Researcher: A tryptophan sits on a helix of our target, the bacillithiol biosynthesis deacetylase BshB1 from Calditrichota, at the site facing a 66-residue minibinder.

The target sequence is: MAKRMKNSEKTLQIDILAFGAHPDDVELGCGGSLFKLKKLGYRTGIVDLTEGELGSRGTVAERYKEAAESAEILEVDERTNLKIPDGQILNNQENRKKIIRLIRKHQPVLIIAPYPEDRHPDHGNSSRLITEAWFFSGVKKVLPEIPPHRPFRVLYYMAKYEFEPSFVMDITGEFDTKFRALQAYKSQFYNPEWPEEQTFISSRWFMDSVEFRARHFGWMAGVKYGEPFWIREPLALDDPVPIFSRKIL

The starting binder is: SLAEKYTDREMNRIFIELFRNEESRDRLLEVMRAVAEQPAADRADYKYLMREAVGALYEEVMREAQ

The predicted pose of the binder on its target:
């Protein structure tokens, strides 16, 4: 009897848990990196905070199907939607507890969140909410019925507003898979079979901008495709030599 | 050579300027793809080849704008 519960807990463990405000935000910001982490042997998860129900294209039901197809392409082990109201991602106790429960459930070593500053208010609000939930996930008296767990770090991906990267993930081998995962969102991104093209992100120009960004940040790091990340606290290193073994000149 | 004419900061600005300009955007992507497909490039060769190719496109675009 006890062994069945043990096996169930093992299948829920996630090493890297990535958060987005709307379904597709994670894929845009770190889809290549998540696929690479999976290929490196880590278990990966995606948490969408909202259903994206304020979007003008597609239905919520279509969006769930597209998100599931995208997660399958990226080989994500778990995808969860918290159903926080779109456009109203409040940094309150109720929403923090939803995130803390997932962090304690999955026991991730790292979480990934949107960068704190962006044009879309949901991205900044999500970043603040996730970052506070990360901190309080390690506070014993918050949700004391679930043992505390704080991932080592929050990594931040780029949305609209750019930042100077703390590091760049080399996604040269994963970019094509990232691009296919984005194309699973037929209602959101470029799709010549869609009856109407009515948004900025559904343009061919926007898909070109996804390729451009990956190639541009890749060039900065000396690789063909890159995904940029920011971290709040500096790294403490014991040995820089194996980390800085890539030539950039 | 053009690979050495611009600093990294200037090159970053050039990449963005060329991409934002509708007249040069497709040409920029074609150049970037072509450099990425060259055989035998290591990381040092890749950065140098990219600087040279994108720098050359930039100079051409600036000439055409006059």
């Amino acid at each position: 009897m006890a062994k069945r519960m043990k096996n169930s807990e093992k299948t829920l463990q996630i090493d890297i848990l990535a958060f987005g405000a709307h379904p597709d935000d994670v894929e845009l910001g770190c889809g290549g990196s998540l696929f690479k982490l999976k290929k490196l042997g880590y278990r990966t998860g995606i948490v969408d905070l909202t259903e994206g129900e304020l979007g003008s294209r597609g239905t919520v039901a279509e969006r769930y199907k597209e998100a599931a197809e995208s997660a399958e392409i990226l080989e994500v082990d778990e995808r969860t939607n918290l159903k926080i109201p779109d456009g109203q991602i409040l940094n309150n106790q109720e929403n923090r507890k939803k995130i803390i429960r997932l962090i304690r459930k999955h026991q991730p070593v790292l979480i990934i969140a949107p960068y704190p500053e962006d044009r879309h208010p949901d991205h900044g609000n999500s970043s603040r909410l996730i970052t506070e939930a990360w901190f309080f996930s390690g506070v014993k008296k918050v949700l004391p019925e679930i043992p505390p767990h704080r991932p080592f770090r929050v990594l931040y991906y780029m949305a609209k507003y750019e930042f100077e990267p703390s590091f760049v993930m080399d996604i040269t081998g994963e970019f094509d898979t990232k691009f296919r995962a984005l194309q699973a969102y037929k209602s959101q991104f470029y799709n010549p079979e869609w009856p109407e093209e009515q948004t900025f992100i559904s343009s061919r120009w926007f898909m070109d901008s996804v390729e451009f960004r990956a190639r541009h940040f890749g060039w900065m790091a000396g690789v063909k495709y890159g995904e940029p990340f920011w971290i709040r606290e500096p790294l403490a290193l014991d040995d820089p030599v194996p980390i800085f073994s890539r030539k950039i000149l | 050579s053009l690979a050495e004419k611009y600093t990294d900061r200037e090159m970053n600005r050039i990449f963005i300027e060329l991409f934002r300009n509708e007249e040069s955007r497709d040409r920029l992507l074609e150049v970037m793809r072509a450099v990425a497909e060259q055989p035998a490039a290591d990381r040092a060769d890749y950065k140098y080849l990219m600087r040279e190719a994108v720098g050359a496109l930039y100079e051409e675009v600036m000439r055409e704008a006059q």

How do they meet?

Modeller: Every structure and binding effect I describe is computed, not measured. The binder's three helices cover the target's W219, H216 and F212, with the charged E211 and R215 alongside. Residues numbered above 200 are the target's, and all edits are in the binder. Each mutant is built on and compared with the reference, the best design so far.

Researcher: Which way does affinity move with K5L+M11I?

Modeller: Sharply downward, in the prediction. In the reference, K5 lies in a loop without steady target contact, while M11 in helix 1 rests against W219. The mutant has no reliable pose. Branched isoleucine may fit the tryptophan poorly, but the two edits cannot be separated.

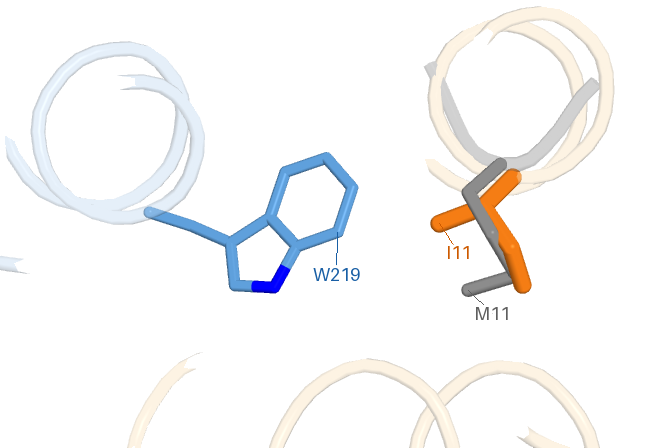
M11I beside target W219, with the old side chain gray, the new one orange and target residues blue. Only one of the repeated predictions is pictured each time, with dashes for its possible hydrogen bonds; the discussion ignores those that don't recur across predictions.

Researcher: What is the impact of K47E on binding strength?

Modeller: Predicted strength decreases greatly. K47 in helix 3 lies against W219, G222 and I248, and with glutamate the binder cannot be placed confidently. A shorter, negative side chain probably makes a poor substitute for lysine's long stem and positive tip.

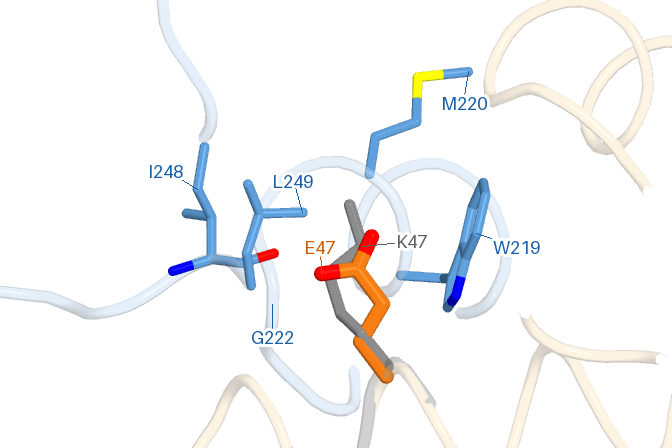
K47E with target W219, M220, G222, I248 and L249.

Researcher: Does the N12S mutant gain or lose affinity?

Modeller: It gains predicted affinity and becomes the reference. Asparagine and serine at this helix 1 position both hydrogen-bond to H216, so the contacts alone don't explain the gain. Serine may make the same bond with less crowding.

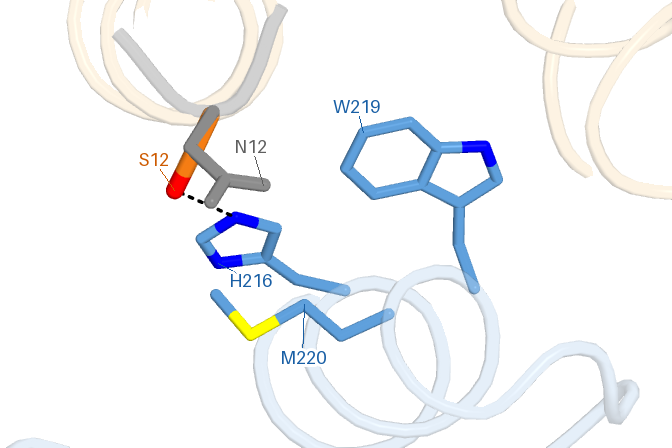
N12S with target H216, W219 and M220.

Researcher: Where does I16L+M32R take affinity?

Modeller: Far down, by computation. I16 in helix 1 touches F212 and H216, and M32 in helix 2 touches F212 and R215. No dependable complex emerges for the mutant. Arginine would bring positive charge next to R215, a plausible penalty, though the leucine could also contribute.

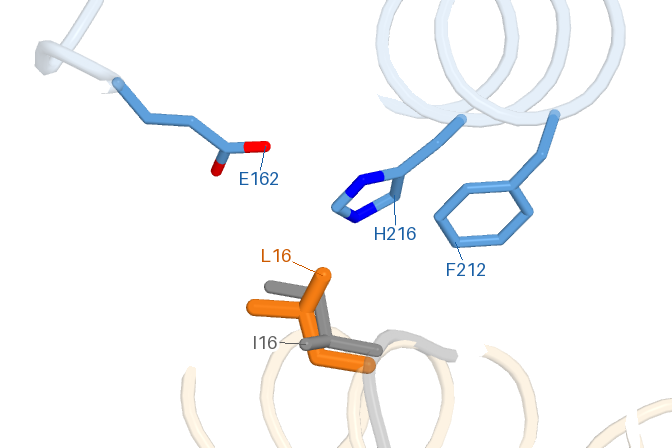
I16L with target E162, F212 and H216.

Researcher: How does E37D+A44E affect binding strength?

Modeller: Modelled strength increases, and both edits join N12S in the reference. Neither position 37 in helix 2 nor position 44 in helix 3 holds a steady target contact, before or after. The pair makes the binder more negative, but the contacts offer no explanation, and neither edit can take the credit alone.

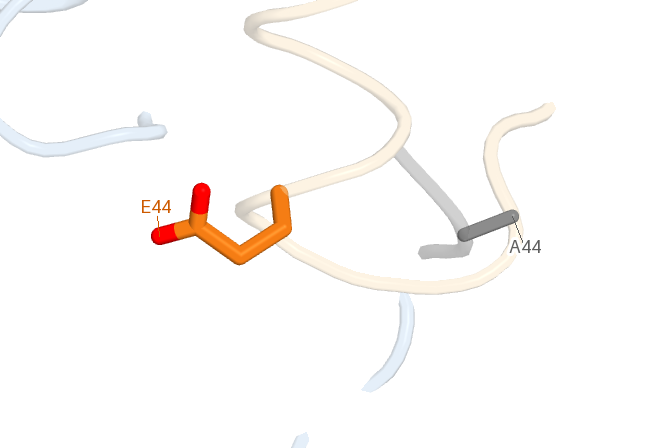
A44E, with no target residue near enough to be drawn.

Researcher: Is affinity gained or lost with A36G?

Modeller: Neither; predicted affinity is about the same, so the reference keeps alanine. A36 in helix 2 rests on K224 and forms a backbone hydrogen bond with it, whereas glycine only grazes K224 and R215. The binder's R43 also loses G222, and its Y46 loses K224. New salt bridges, from D37 to R215 and K224 and from E44 to K247, may offset those losses.

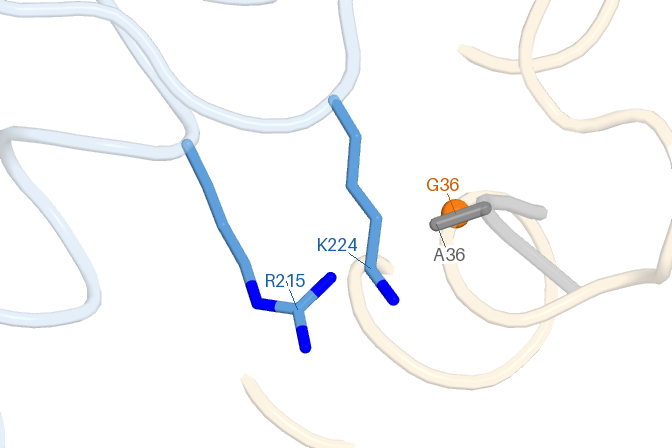
A36G with target R215 and K224.

Researcher: In which direction does E22V move affinity?

Modeller: Steeply downward, as modelled. Neither glutamate nor valine at this loop position keeps a steady contact with the target. Elsewhere, the binder's F19 picks up W205 and its Y46 lets go of G222, but these small shifts don't account for so large a drop.

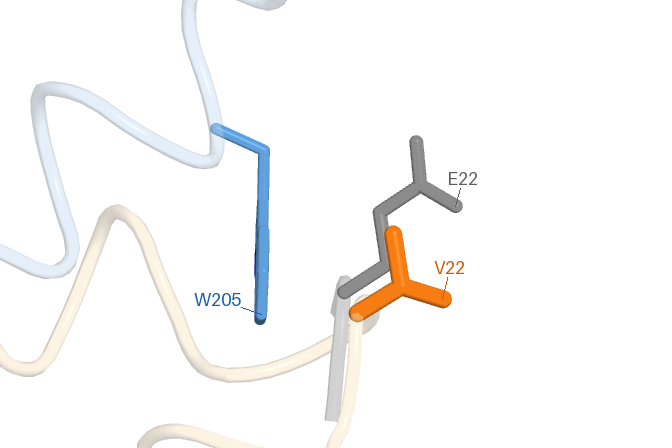
E22V with target W205.

Researcher: What does K47M do to binding strength?

Modeller: It is predicted to fall a long way. Methionine retains the packing against W219 and G222 and the backbone hydrogen bond to W219. It lacks the hydrogen bond that lysine makes to the backbone of M220 in the current reference. Since glutamate cannot donate that bond either, both results suggest that lysine's amino tip matters.

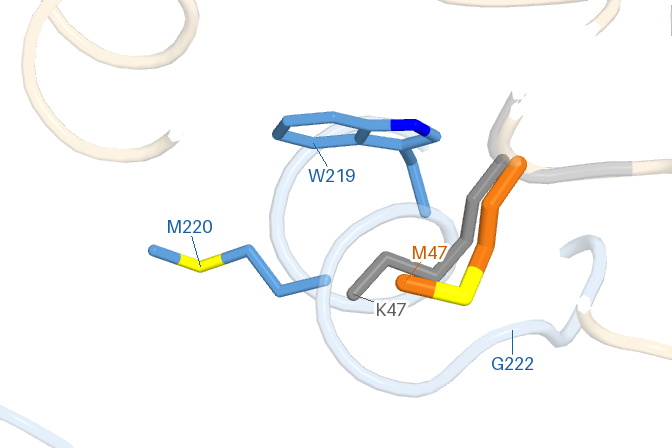
K47M with target W219, M220 and G222.

Researcher: Does M32G gain or lose against the reference?

Modeller: It loses a great deal of predicted affinity. Glycine removes the side chain that lies against F212 and R215, and the binder's placement becomes uncertain. The likely costs are a gap in the interface and a less stable helix 2, because glycine makes the backbone more flexible.

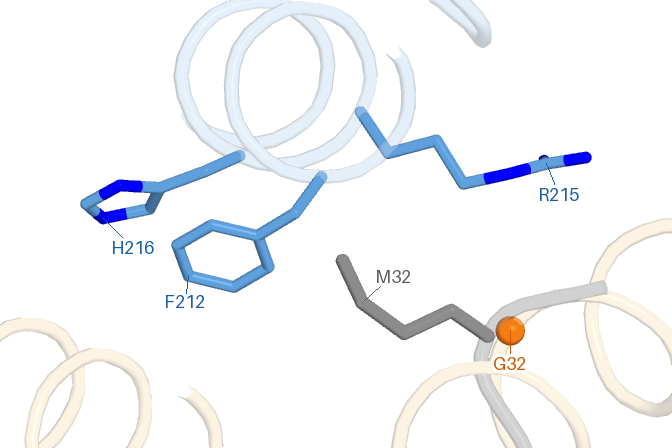
M32G with target F212, R215 and H216.

Researcher: Which way does affinity go with R33Y?

Modeller: The prediction puts it much lower. R33 in helix 2 forms a salt bridge with E211 and lies along R215, despite their like charges. The tyrosine mutant finds no convincing pose, perhaps because a neutral ring cannot replace the charge pairing.

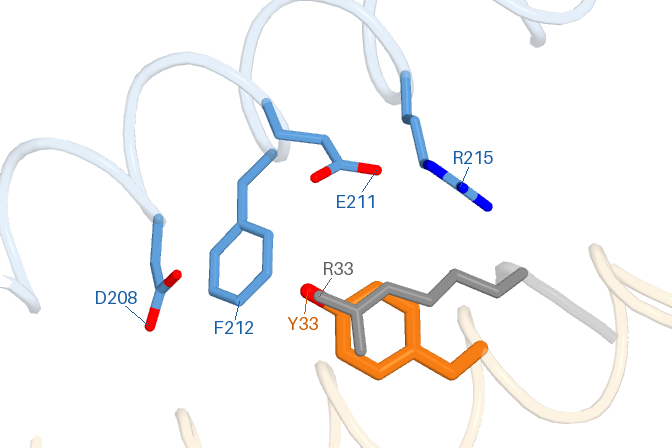
R33Y with target D208, E211, F212 and R215.

Researcher: What effect does D26E+M32I have on binding strength?

Modeller: Computed strength decreases sharply. In the reference, D26 in helix 2 sits near the like-charged D208, and M32 meets F212 and R215. The mutant has no trustworthy arrangement on the target. Glutamate could extend the repulsion, or isoleucine could lack methionine's reach, and this pair doesn't tell us which.

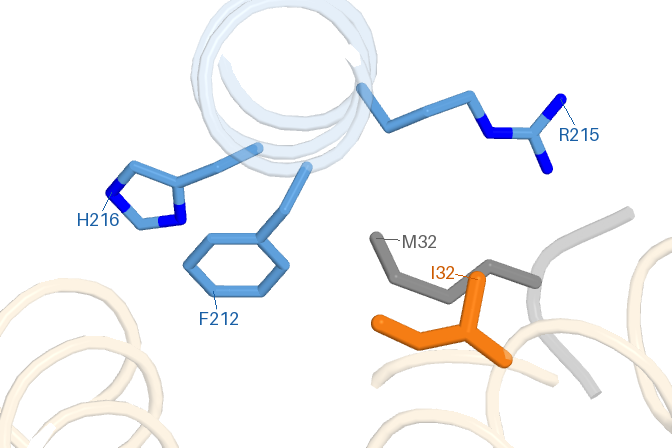
M32I with target F212, R215 and H216.

Researcher: Does the M50F mutant gain affinity or lose it?

Modeller: It is expected to lose heavily. M50 in helix 3 leans on W219, and with phenylalanine the binding geometry is unresolved. Aromatic rings can pair well, but a rigid ring may not fit the space that flexible methionine occupies.

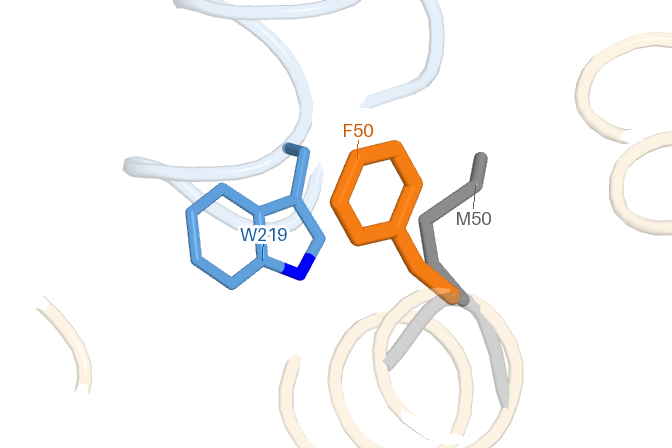
M50F with target W219.

Researcher: Where does affinity move with F15M?

Modeller: Upward, in the prediction, so F15M is carried into the reference. Methionine in helix 1 touches F212, H216 and W219, just as phenylalanine does. In addition, the binder's Y46 now reaches W219 and its K47 rests against M220. A slimmer, more adaptable side chain may let helix 3 settle closer.

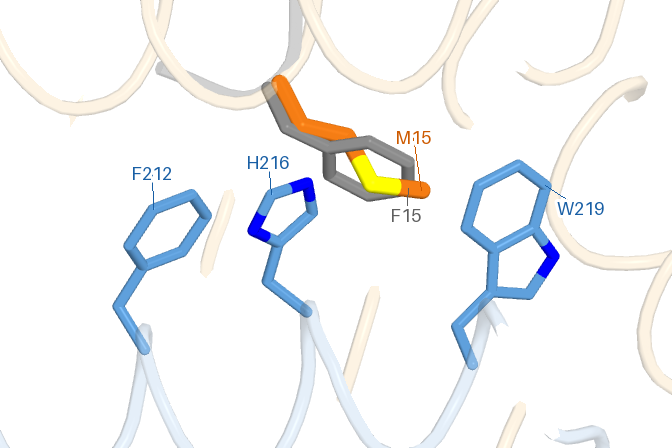
F15M with target F212, H216 and W219.

Researcher: How does binding strength respond to E22D+R33M?

Modeller: Predicted strength drops steeply. E22 has no lasting target contact, while R33 pairs with E211 and lies along R215. The mutant cannot be positioned with any certainty. Losing the salt bridge is a reasonable suspect, but E22V shows that the loop position is sensitive too.

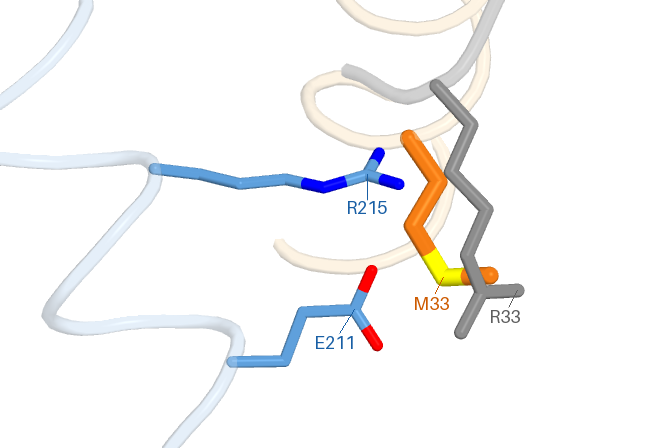
R33M with target E211 and R215.

Researcher: Does R51I bring a gain or a loss?

Modeller: Neither; modelled affinity is roughly conserved, and R51 stays. Both side chains touch W219 from helix 3, suggesting that nonpolar contact is enough here. Elsewhere, E44 gains a salt bridge to K247 and K47 reaches I248, while R43 and Y46 both lose G222.

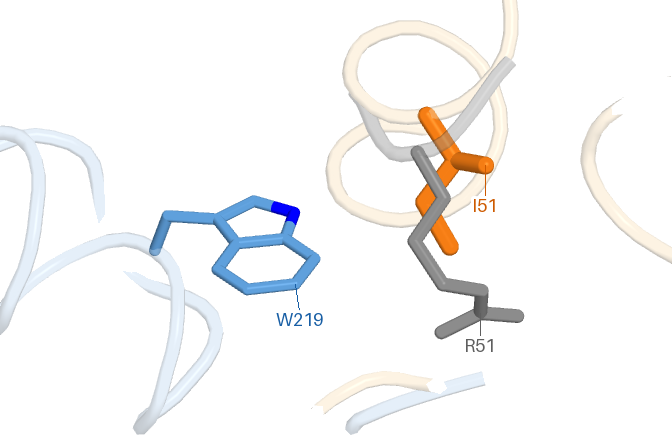
R51I with target W219.

Researcher: Which direction does affinity take with R33F?

Modeller: Far downward, as predicted. Arginine's contacts with E211 and R215 give way to a complex with no well-defined pose. Phenylalanine fares like tyrosine, which points to the missing charge or the bulky ring more than to tyrosine's hydroxyl.

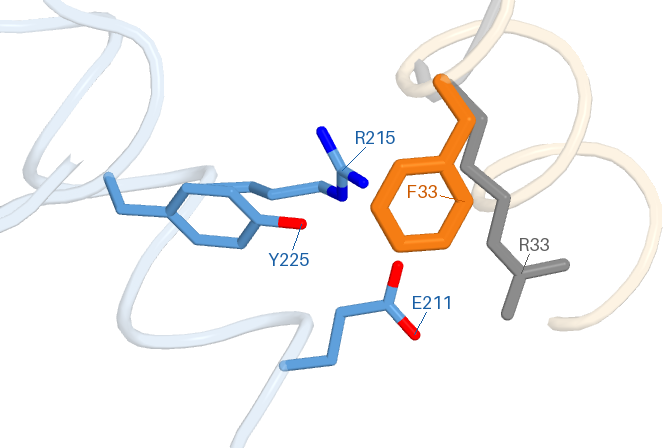
R33F with target E211, R215 and Y225.

Researcher: What is the impact of D26W?

Modeller: Computed binding strength is essentially unaffected, and the reference keeps aspartate. D26 here forms a salt bridge with R204 but sits close to the negative D208. Tryptophan simply lies against R204. Giving up both an attraction and a repulsion for some packing may be an even trade.

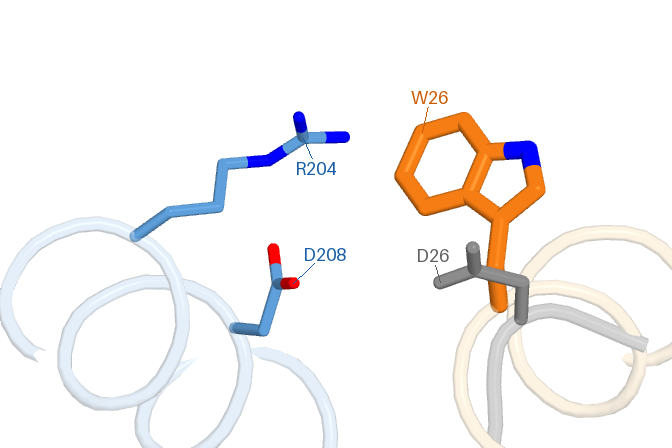
D26W with target R204 and D208.

Researcher: Does the R33H mutant gain or lose affinity?

Modeller: It loses predicted affinity, though less severely than the other mutants at this position. Histidine hydrogen-bonds to R215, but the salt bridge with E211 is gone, and the binder's L29 also loses touch with E211. Shorter and mostly neutral, histidine seems to compensate only in part.

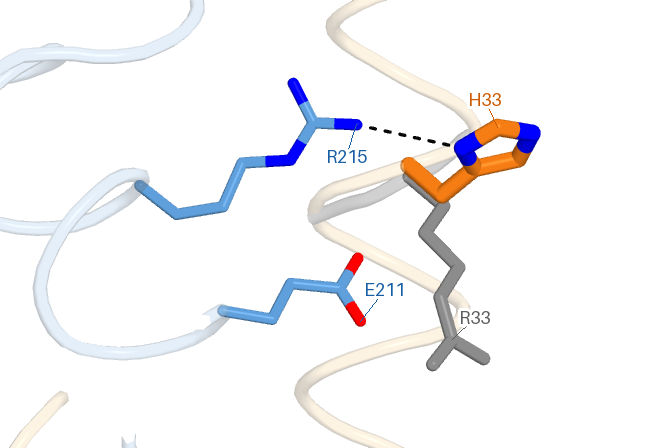
R33H with target E211 and R215.

Researcher: Which design ranks highest overall?

Modeller: The one carrying N12S+F15M+E37D+A44E. It ranks far above the start in predicted binding, and its interface is modelled with confidence.

Its sequence is: SLAEKYTDREMSRIMIELFRNEESRDRLLEVMRAVADQPAADREDYKYLMREAVGALYEEVMREAQ

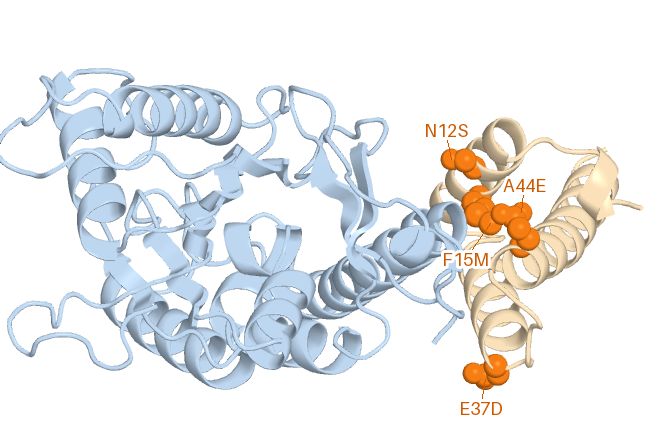
The whole final complex, with the target pale blue, the binder pale orange and the side chains that differ from the start as orange spheres.

Researcher: What does this target want from a binder?

Modeller: The predictions favor flexible, nonpolar side chains over the target's F212, H216 and W219. Methionine ranks above phenylalanine at binder positions 15 and 50, and far above glycine at 32. M11 and I16 also cover this patch, though they are changed only in paired edits, and F19, L28 and L29 surround F212 but are never varied.

Around that patch, the predictions favor specific polar partners: a small serine at 12 for H216, arginine at 33 for E211, and lysine at 47, which both lies against W219 and bonds to the backbone of M220. They also favor D37 with E44, and keeping E22, for reasons the contacts leave open. Positions 26, 36 and 51 tolerate tryptophan, glycine and isoleucine respectively, without benefit. The changes to avoid are rigid rings in place of the methionines at 15 and 50, stripping the side chain from 32, and removing the positive tips of R33 and K47.